# Fitting a nanobody to the small subunit of exodeoxyribonuclease 7

A helical surface that mixes glutamates, glutamines and arginines with leucine and alanine poses a chemical problem: a binder must cover the nonpolar groups without stranding the polar ones away from water or a partner. Here that surface belongs to the exodeoxyribonuclease 7 small subunit of a Dehalococcoidia bacterium, and the binder is a nanobody. Every structure and effect on binding below is a prediction model's assessment, not a measurement.

Target sequence, possibly one domain of the protein: MQEESKTDDEFKDLTFEQALEQLEETVRAMEAGELSLQETTALFERGMRLANYCGDVLSKAELKITQIQTAYGESPEPADAEPF

Starting nanobody: QVQLVESGGGSVQAGGSLRLSCAASGNTSLIFVIGWFRQAPGKEREGVAALLPAASSSYYADSVKGRFTVSLDNAKNTVYLQMNSLKPEDTALYYCAAAVRLRGGLRLRLEDVDYWGQGTQVTVSA

Predicted structure:
Amino acid sequence: MQEESKTDDEFKDLTFEQALEQLEETVRAMEAGELSLQETTALFERGMRLANYCGDVLSKAELKITQIQTAYGESPEPADAEPF
Amino acid sequence: QVQLVESGGGSVQAGGSLRLSCAASGNTSLIFVIGWFRQAPGKEREGVAALLPAASSSYYADSVKGRFTVSLDNAKNTVYLQMNSLKPEDTALYYCAAAVRLRGGLRLRLEDVDYWGQGTQVTVSA
Repeated sequence: MQEESKTDDEFKDLTFEQALEQLEETVRAMEAGELSLQETTALFERGMRLANYCGDVLSKAELKITQIQTAYGESPEPADAEPF
Repeated sequence: QVQLVESGGGSVQAGGSLRLSCAASGNTSLIFVIGWFRQAPGKEREGVAALLPAASSSYYADSVKGRFTVSLDNAKNTVYLQMNSLKPEDTALYYCAAAVRLRGGLRLRLEDVDYWGQGTQVTVSA
């Protein structure tokens, strides 16, 4: 039985900014046009894993912000409101 | 936060082979590209070979193409440089080098390097 990939663990020691930089470098490498289809696909998969990791970090930060707001008696706007 | 440790250098007669190893440790997920430079006495450090781990893409200096092969063992976080058909002009101090990002193309340039190993000496006698 093949192991389900939890590739986000491979980035656990990266800060958000470091992971974003790696994602940007991965995209730049694909855009350079010097790679085979197979090599480009491998980079795309890494890019997807990095993007997922970045999204996870942002979700945890959002939860932390909500907890801070609750501690001071403030409530977020309705879910579809956008802050400025 | 990344440490690179080279090994495998030594002396060999022309036509011989050596394999260099570079063990990477620490926050190795930062590494976008890893490779080898060399510096002969009185010369500037020059690129030899590099590898983009995520794409398994390898690049070689013209002077070593066909003779040297760079490879990666992900399980050990170790990059190898297999050097065949060695020539006296390959005599140099060989450095493992890694970069977080590249500034142009896919080539690892000296100015892009963020982490260096201490170097391992390769001496090729006639």

Numbering runs sequentially along each chain, without an antibody scheme. Target residues are labelled as such, and all others belong to the nanobody, whose binding loops are CDR1, CDR2 and CDR3. Each mutant is compared with the parent sequence, the best design so far.

## N27→Q

N27 in CDR1 rests against target D13 and hydrogen bonds to its backbone. With glutamine, the modelled interface improves, and the substitution is kept. Q27 retains both interactions and adds a hydrogen bond to target Q18, probably because the extra methylene extends its reach. Elsewhere, the backbone of L102 loses a hydrogen bond to target R28.

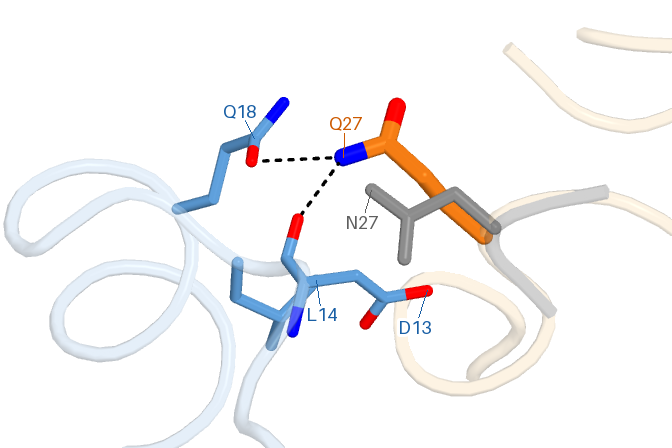
N27→Q, with the old side chain gray, the new one orange, and target D13, L14 and Q18 blue. Here and below, any dashes link polar atoms that lie close in one sampled model; the text goes by what most predictions agree on, which may be fewer bonds.

## L30→G

L30 in CDR1 lies against target L14 and Q18, and its backbone hydrogen bonds to target Q22. The glycine mutant comes out far behind in the prediction and is discarded. It cannot be placed reliably on the target, perhaps because glycine removes a nonpolar anchor and loosens the loop.

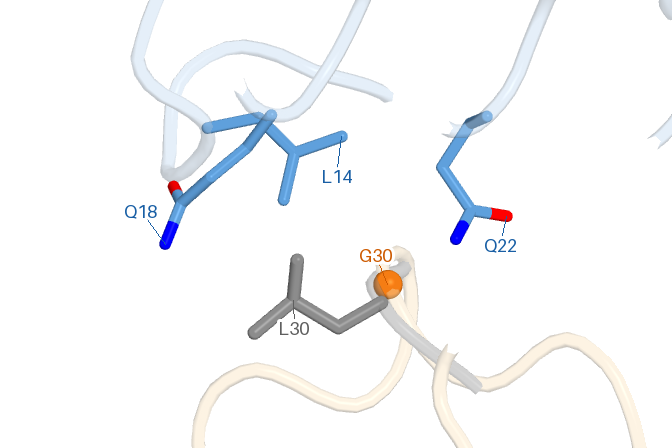
L30→G beside target L14, Q18 and Q22.

## S29→G

S29 touches target L14, hydrogen bonds to the backbone of target E10, and uses its own backbone to bond to target R46. This mutant is predicted to bind more tightly and becomes the parent sequence. Only the bond to target R46 remains, so the contacts do not explain the gain. Glycine may allow a more comfortable turn.

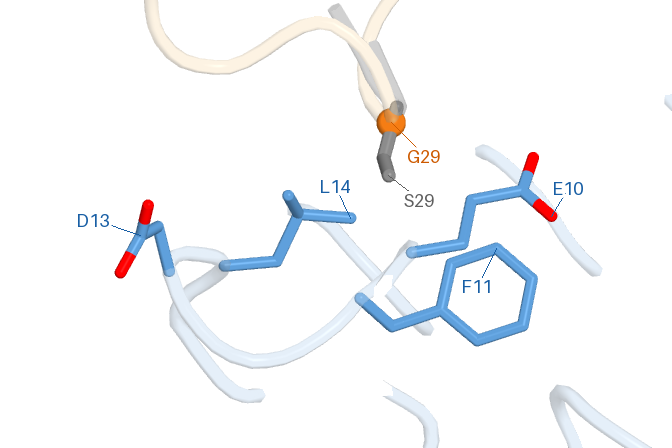
S29→G near target E10, F11, D13 and L14.

## G105→D

In CDR3, the backbone of G105 hydrogen bonds to target R28. Aspartate leaves the prediction about level, so glycine stays. The backbone now bonds to target E34 instead, while L106 loses contact with that glutamate, an exchange that apparently brings no net benefit.

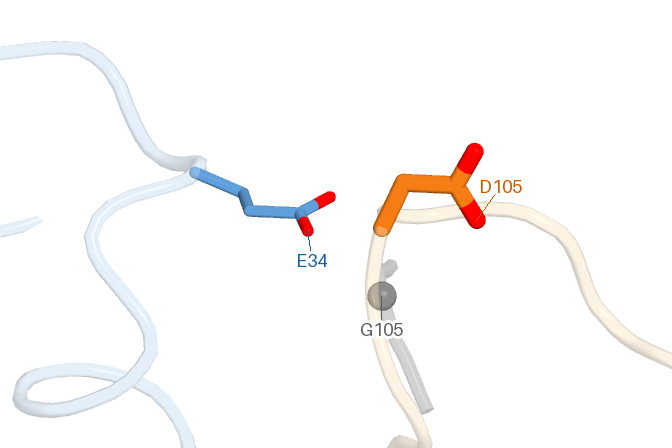
G105→D near target E34, with the old binder superimposed on the new pose.

## I31→M + S56→G + S57→L + G104→F

S57 in CDR2 touches and hydrogen bonds to target E39. The others are peripheral: I31 grazes target Q22 and R46, S56 target E39, and G104 target R28. The modelled interface deteriorates, and the set is dropped. L57 still touches target E39, but the other new residues make no lasting contact. The lost hydrogen bond may contribute, although its effect is not isolated.

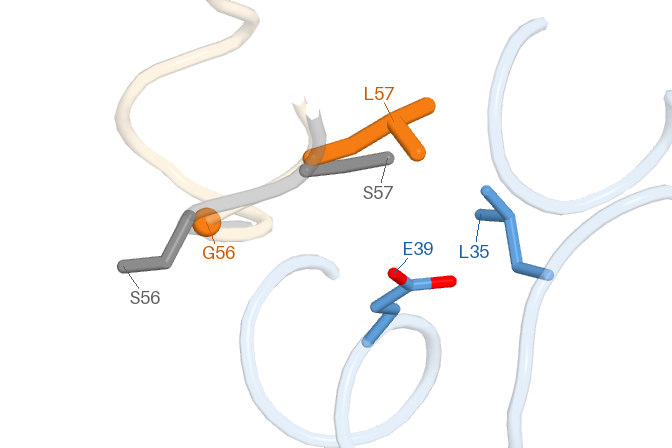
S57→L and S56→G beside target L35 and E39.

## F32→Y

The ring of F32 in CDR1 lies across target E25, T26 and A29. Adding a hydroxyl is expected to hurt severely, and phenylalanine stays. No dependable binding arrangement emerges. The hydroxyl plausibly crowds the helix or becomes buried without a partner.

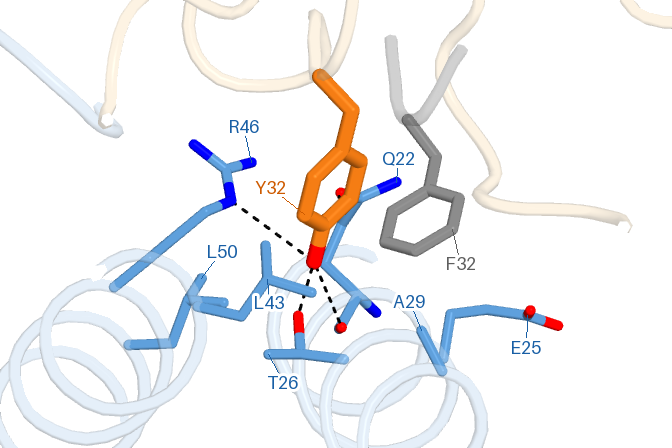
F32→Y among target E25, T26, A29, L43 and R46.

## A54→S

A54 in CDR2 sits against target R46. The serine mutant is predicted to bind more weakly and is set aside, even though it keeps that contact and adds a hydrogen bond to the arginine. The bond may not repay the cost of stripping water from the polar groups.

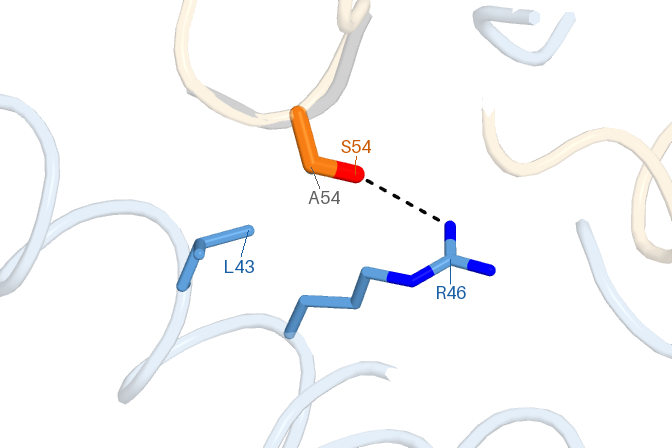
A54→S next to target L43 and R46.

## L30→W + A54→M + A55→Y + V100→Q

L30 contacts target L14 and Q18, A54 target R46, and A55 target E39 and L43. The backbone of V100 in CDR3 bonds to target Q22. Together the substitutions fall far behind in the prediction, and none is kept. The model finds no convincing complex. Every side chain grows, which suggests crowding without showing where.

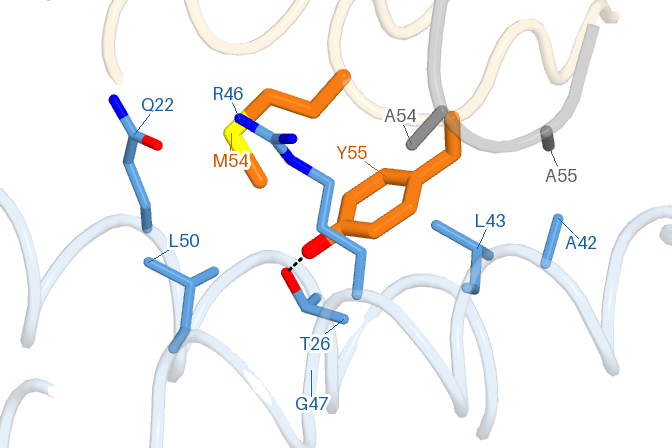
A55→Y and A54→M near target A42, L43, R46 and L50.

## V33→I + Y59→H + R107→G

V33, Y59 and R107, one in each loop, have no persistent contact with the target. The combination is expected to help, and all three substitutions are carried forward.

H59 only brushes target E39, but other residues readjust. F32 gains target L43 and L102 gains target A29, while A55 leaves target L43. The backbone bonds from L30 to target Q22 and from L102 to target E25 disappear. The benefit may therefore be indirect, through better seating of nonpolar side chains.

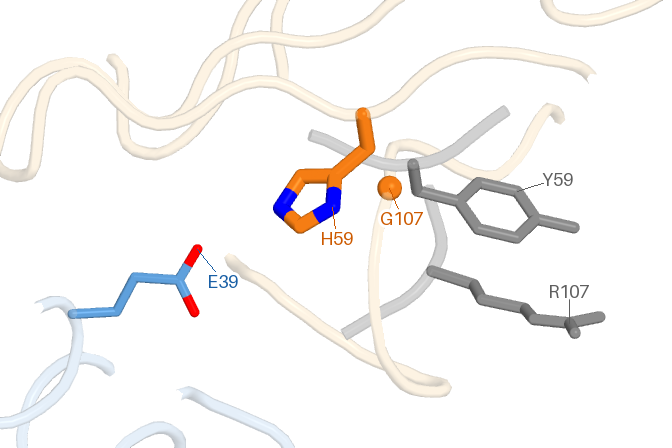
Y59→H and R107→G, shown with target E39.

## G29→W + L30→H + F32→Y

The backbone of G29 bonds to target R46, L30 meets target L14 and Q18, and F32 covers target E25, T26, A29 and L43. Predicted binding is far weaker, so the parent sequence stands. No reliable placement results. F32→Y was very damaging alone and could suffice to explain this, leaving the other effects unknown.

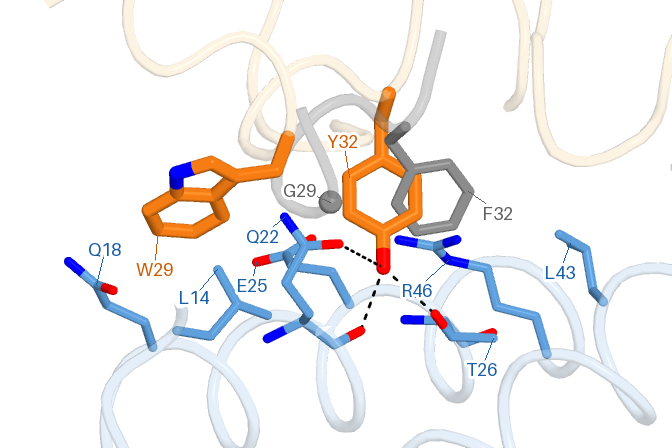
F32→Y and G29→W with target L14, Q22, E25, T26 and R46.

## Q27→A + I31→V + F32→L

Q27 hydrogen bonds to target D13 and Q18, I31 skims target R46, and F32 spans target E25, T26, A29 and L43. This mutant comes out behind in the prediction and is not retained. A27 loses the hydrogen bonds, V31 remains marginal, and L32 settles against target R46, which A54 no longer touches. L30 regains its backbone bond to target Q22. Reduced contact at either 27 or 32 could account for the decline.

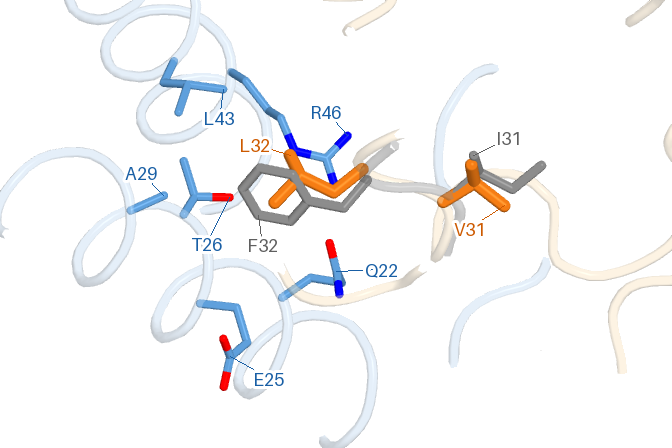
F32→L and I31→V near target E25, T26, A29, L43 and R46.

## Q27→S + S57→K + H59→F + V100→S

Q27 bonds to target D13 and Q18, S57 to target E39, and the V100 backbone to target Q22, while H59 grazes target E39. Predicted binding is essentially unchanged, and the parent sequence stays.

K57 lies along target L35 and forms a salt bridge with target E39. S27 loses the glutamine's bonds, F59 makes no stable contact, and S100 keeps the backbone bond. R101 also approaches the like charge of target R28. Gains and losses may cancel.

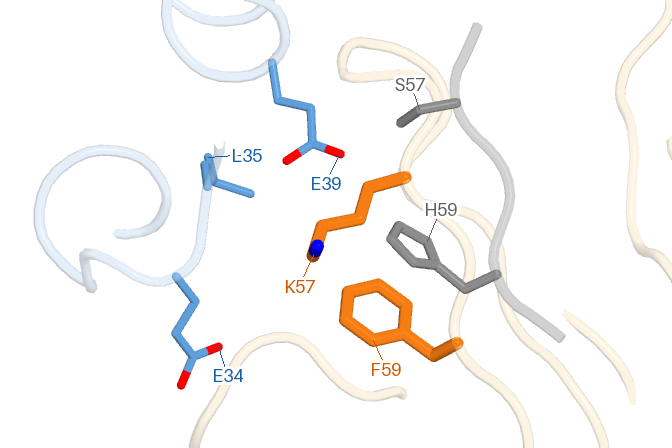
S57→K and H59→F beside target E34, L35 and E39.

## G104→H

G104 in CDR3 makes only glancing contact with target E34. Histidine makes no appreciable difference to the prediction and is not adopted. Its contact is equally faint, suggesting that this position lies at the rim of the interface.

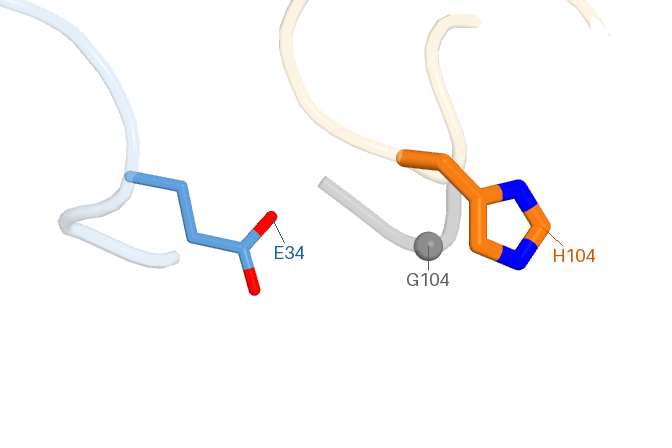
G104→H near target E34.

## Q27→N + G29→S + F32→I

Q27, bonded to target D13 and Q18, and G29, bonded to target R46, revert to their starting residues, while isoleucine replaces the ring over target E25, T26, A29 and L43. The modelled interface deteriorates sharply, and the mutant is rejected.

The nanobody shifts: N27 bonds to target D13, S29 touches target E10, and I32 meets target R46. L30 loses target Q18, A54 target R46, and L102 target A29. Undoing two favorable substitutions probably contributes, and isoleucine's branch near the backbone may fit poorly.

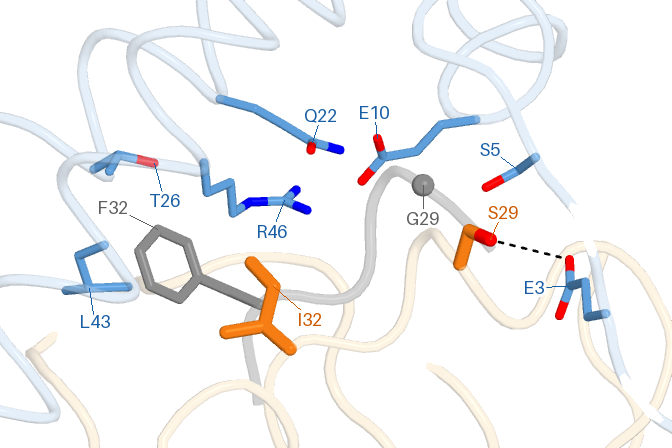
F32→I and G29→S with target E10, Q22, T26, L43 and R46.

## F32→V

Valine alone now replaces F32 against target E25, T26, A29 and L43. The mutant is predicted to bind far more weakly and is dropped. It yields no trustworthy complex. Valine is nonpolar, so its short reach or beta-branched shape is the likelier difficulty.

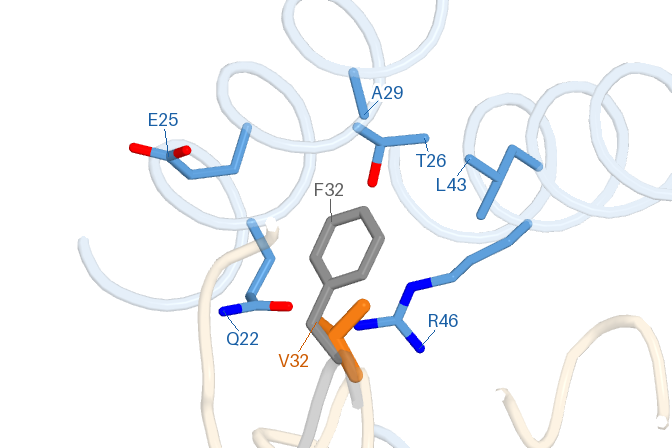
F32→V among target E25, T26, A29 and L43.

## L102→A

L102 in CDR3 covers target A29. Shortening it is expected to hurt greatly, and leucine stays. A102 loses that contact, and F32 loses target E25. Backbone bonds form from A102 to target E25 and from L30 to target Q22, but they seem a poor replacement for buried nonpolar surface.

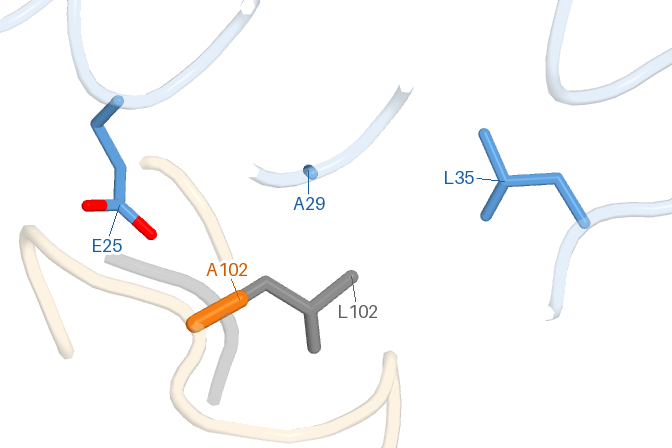
L102→A beside target E25, A29 and L35.

## F32→L + S56→D + V100→N + L106→R

F32 contacts target E25, T26, A29 and L43, and S56 has no regular partner. The V100 backbone bonds to target Q22, and L106 just reaches target L35. The mutant comes out ahead in the prediction and becomes the parent sequence.

R106 lies against target L35 and E39 and forms a salt bridge with the latter. L32 touches target E25 and R46, N100 keeps the backbone bond, and D56 stays free, while R101 loses a salt bridge to target E25. Arginine is a plausible source of the gain, since its hydrocarbon stem and charged tip suit a leucine beside a glutamate, but no mutant isolates it.

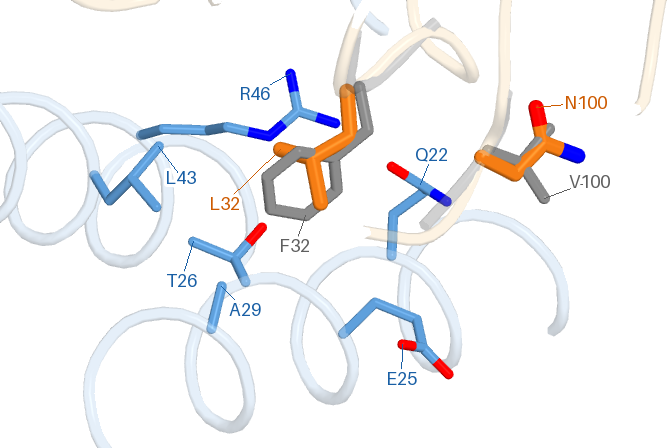
F32→L and V100→N near target Q22, E25, T26 and R46.

## L30→A + S57→I + R106→K

L30 rests on target L14 and Q18, S57 hydrogen bonds to target E39, and R106 engages target L35 and E39. The modelled interface deteriorates greatly, and the parent sequence is retained. No credible arrangement is found. Trimming L30 recalls the glycine mutant, although disturbed pairing with target E39 may also matter.

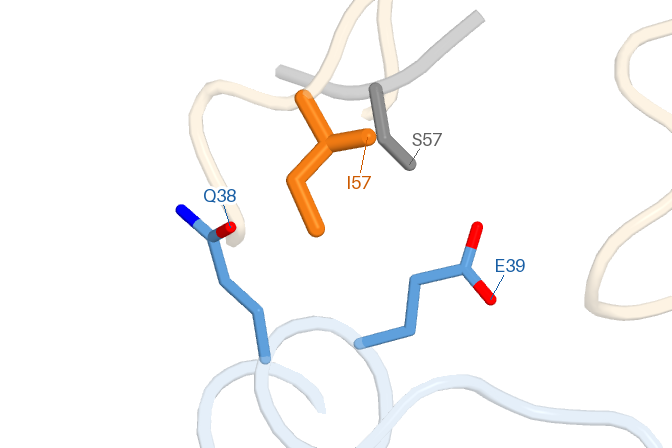
S57→I beside target Q38 and E39.

## What this target asks of a binder

The best design carries N27→Q + S29→G + F32→L + V33→I + S56→D + Y59→H + V100→N + L106→R + R107→G. It comes out far ahead of the starting nanobody in the prediction, with a confidently modelled interface.

Final sequence: QVQLVESGGGSVQAGGSLRLSCAASGQTGLILIIGWFRQAPGKEREGVAALLPAADSSHYADSVKGRFTVSLDNAKNTVYLQMNSLKPEDTALYYCAAANRLRGGRGLRLEDVDYWGQGTQVTVSA

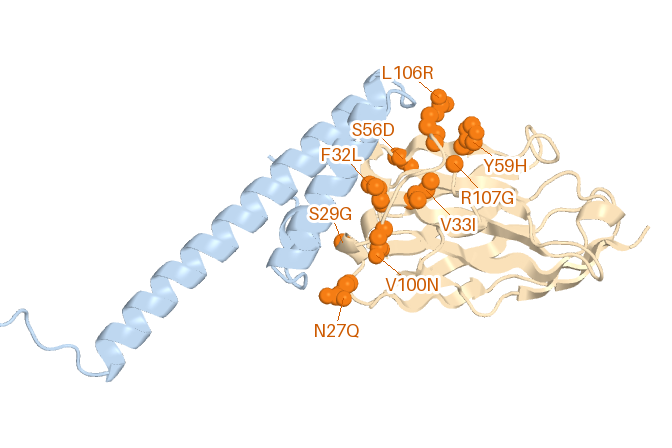
The final complex, with the target pale blue, the binder pale orange, and side chains that differ from the start as orange spheres.

The predictions favor leucine anchors at 30, against target L14 and Q18, and at 102, over target A29. Position 32 accepts phenylalanine or, depending on the accompanying substitutions, leucine. Nearby, glutamine is preferred to asparagine at 27 and glycine to serine at 29, while alanine at 54 suits target R46 better than serine does.

The acidic side chains of the site are met by hydrogen bond donors and positive charge. In the final model, S57 and R106 engage target E39, and R103 pairs with target E25 despite lying near target R28. Position 100 bonds to target Q22 through its backbone and does so with several different side chains.

The predictions argue most strongly against shortening L30 or L102 and against tyrosine or valine at 32, with isoleucine there also suspect. They favor preserving nonpolar fit first, since an added hydrogen bond does not by itself improve the modelled interface.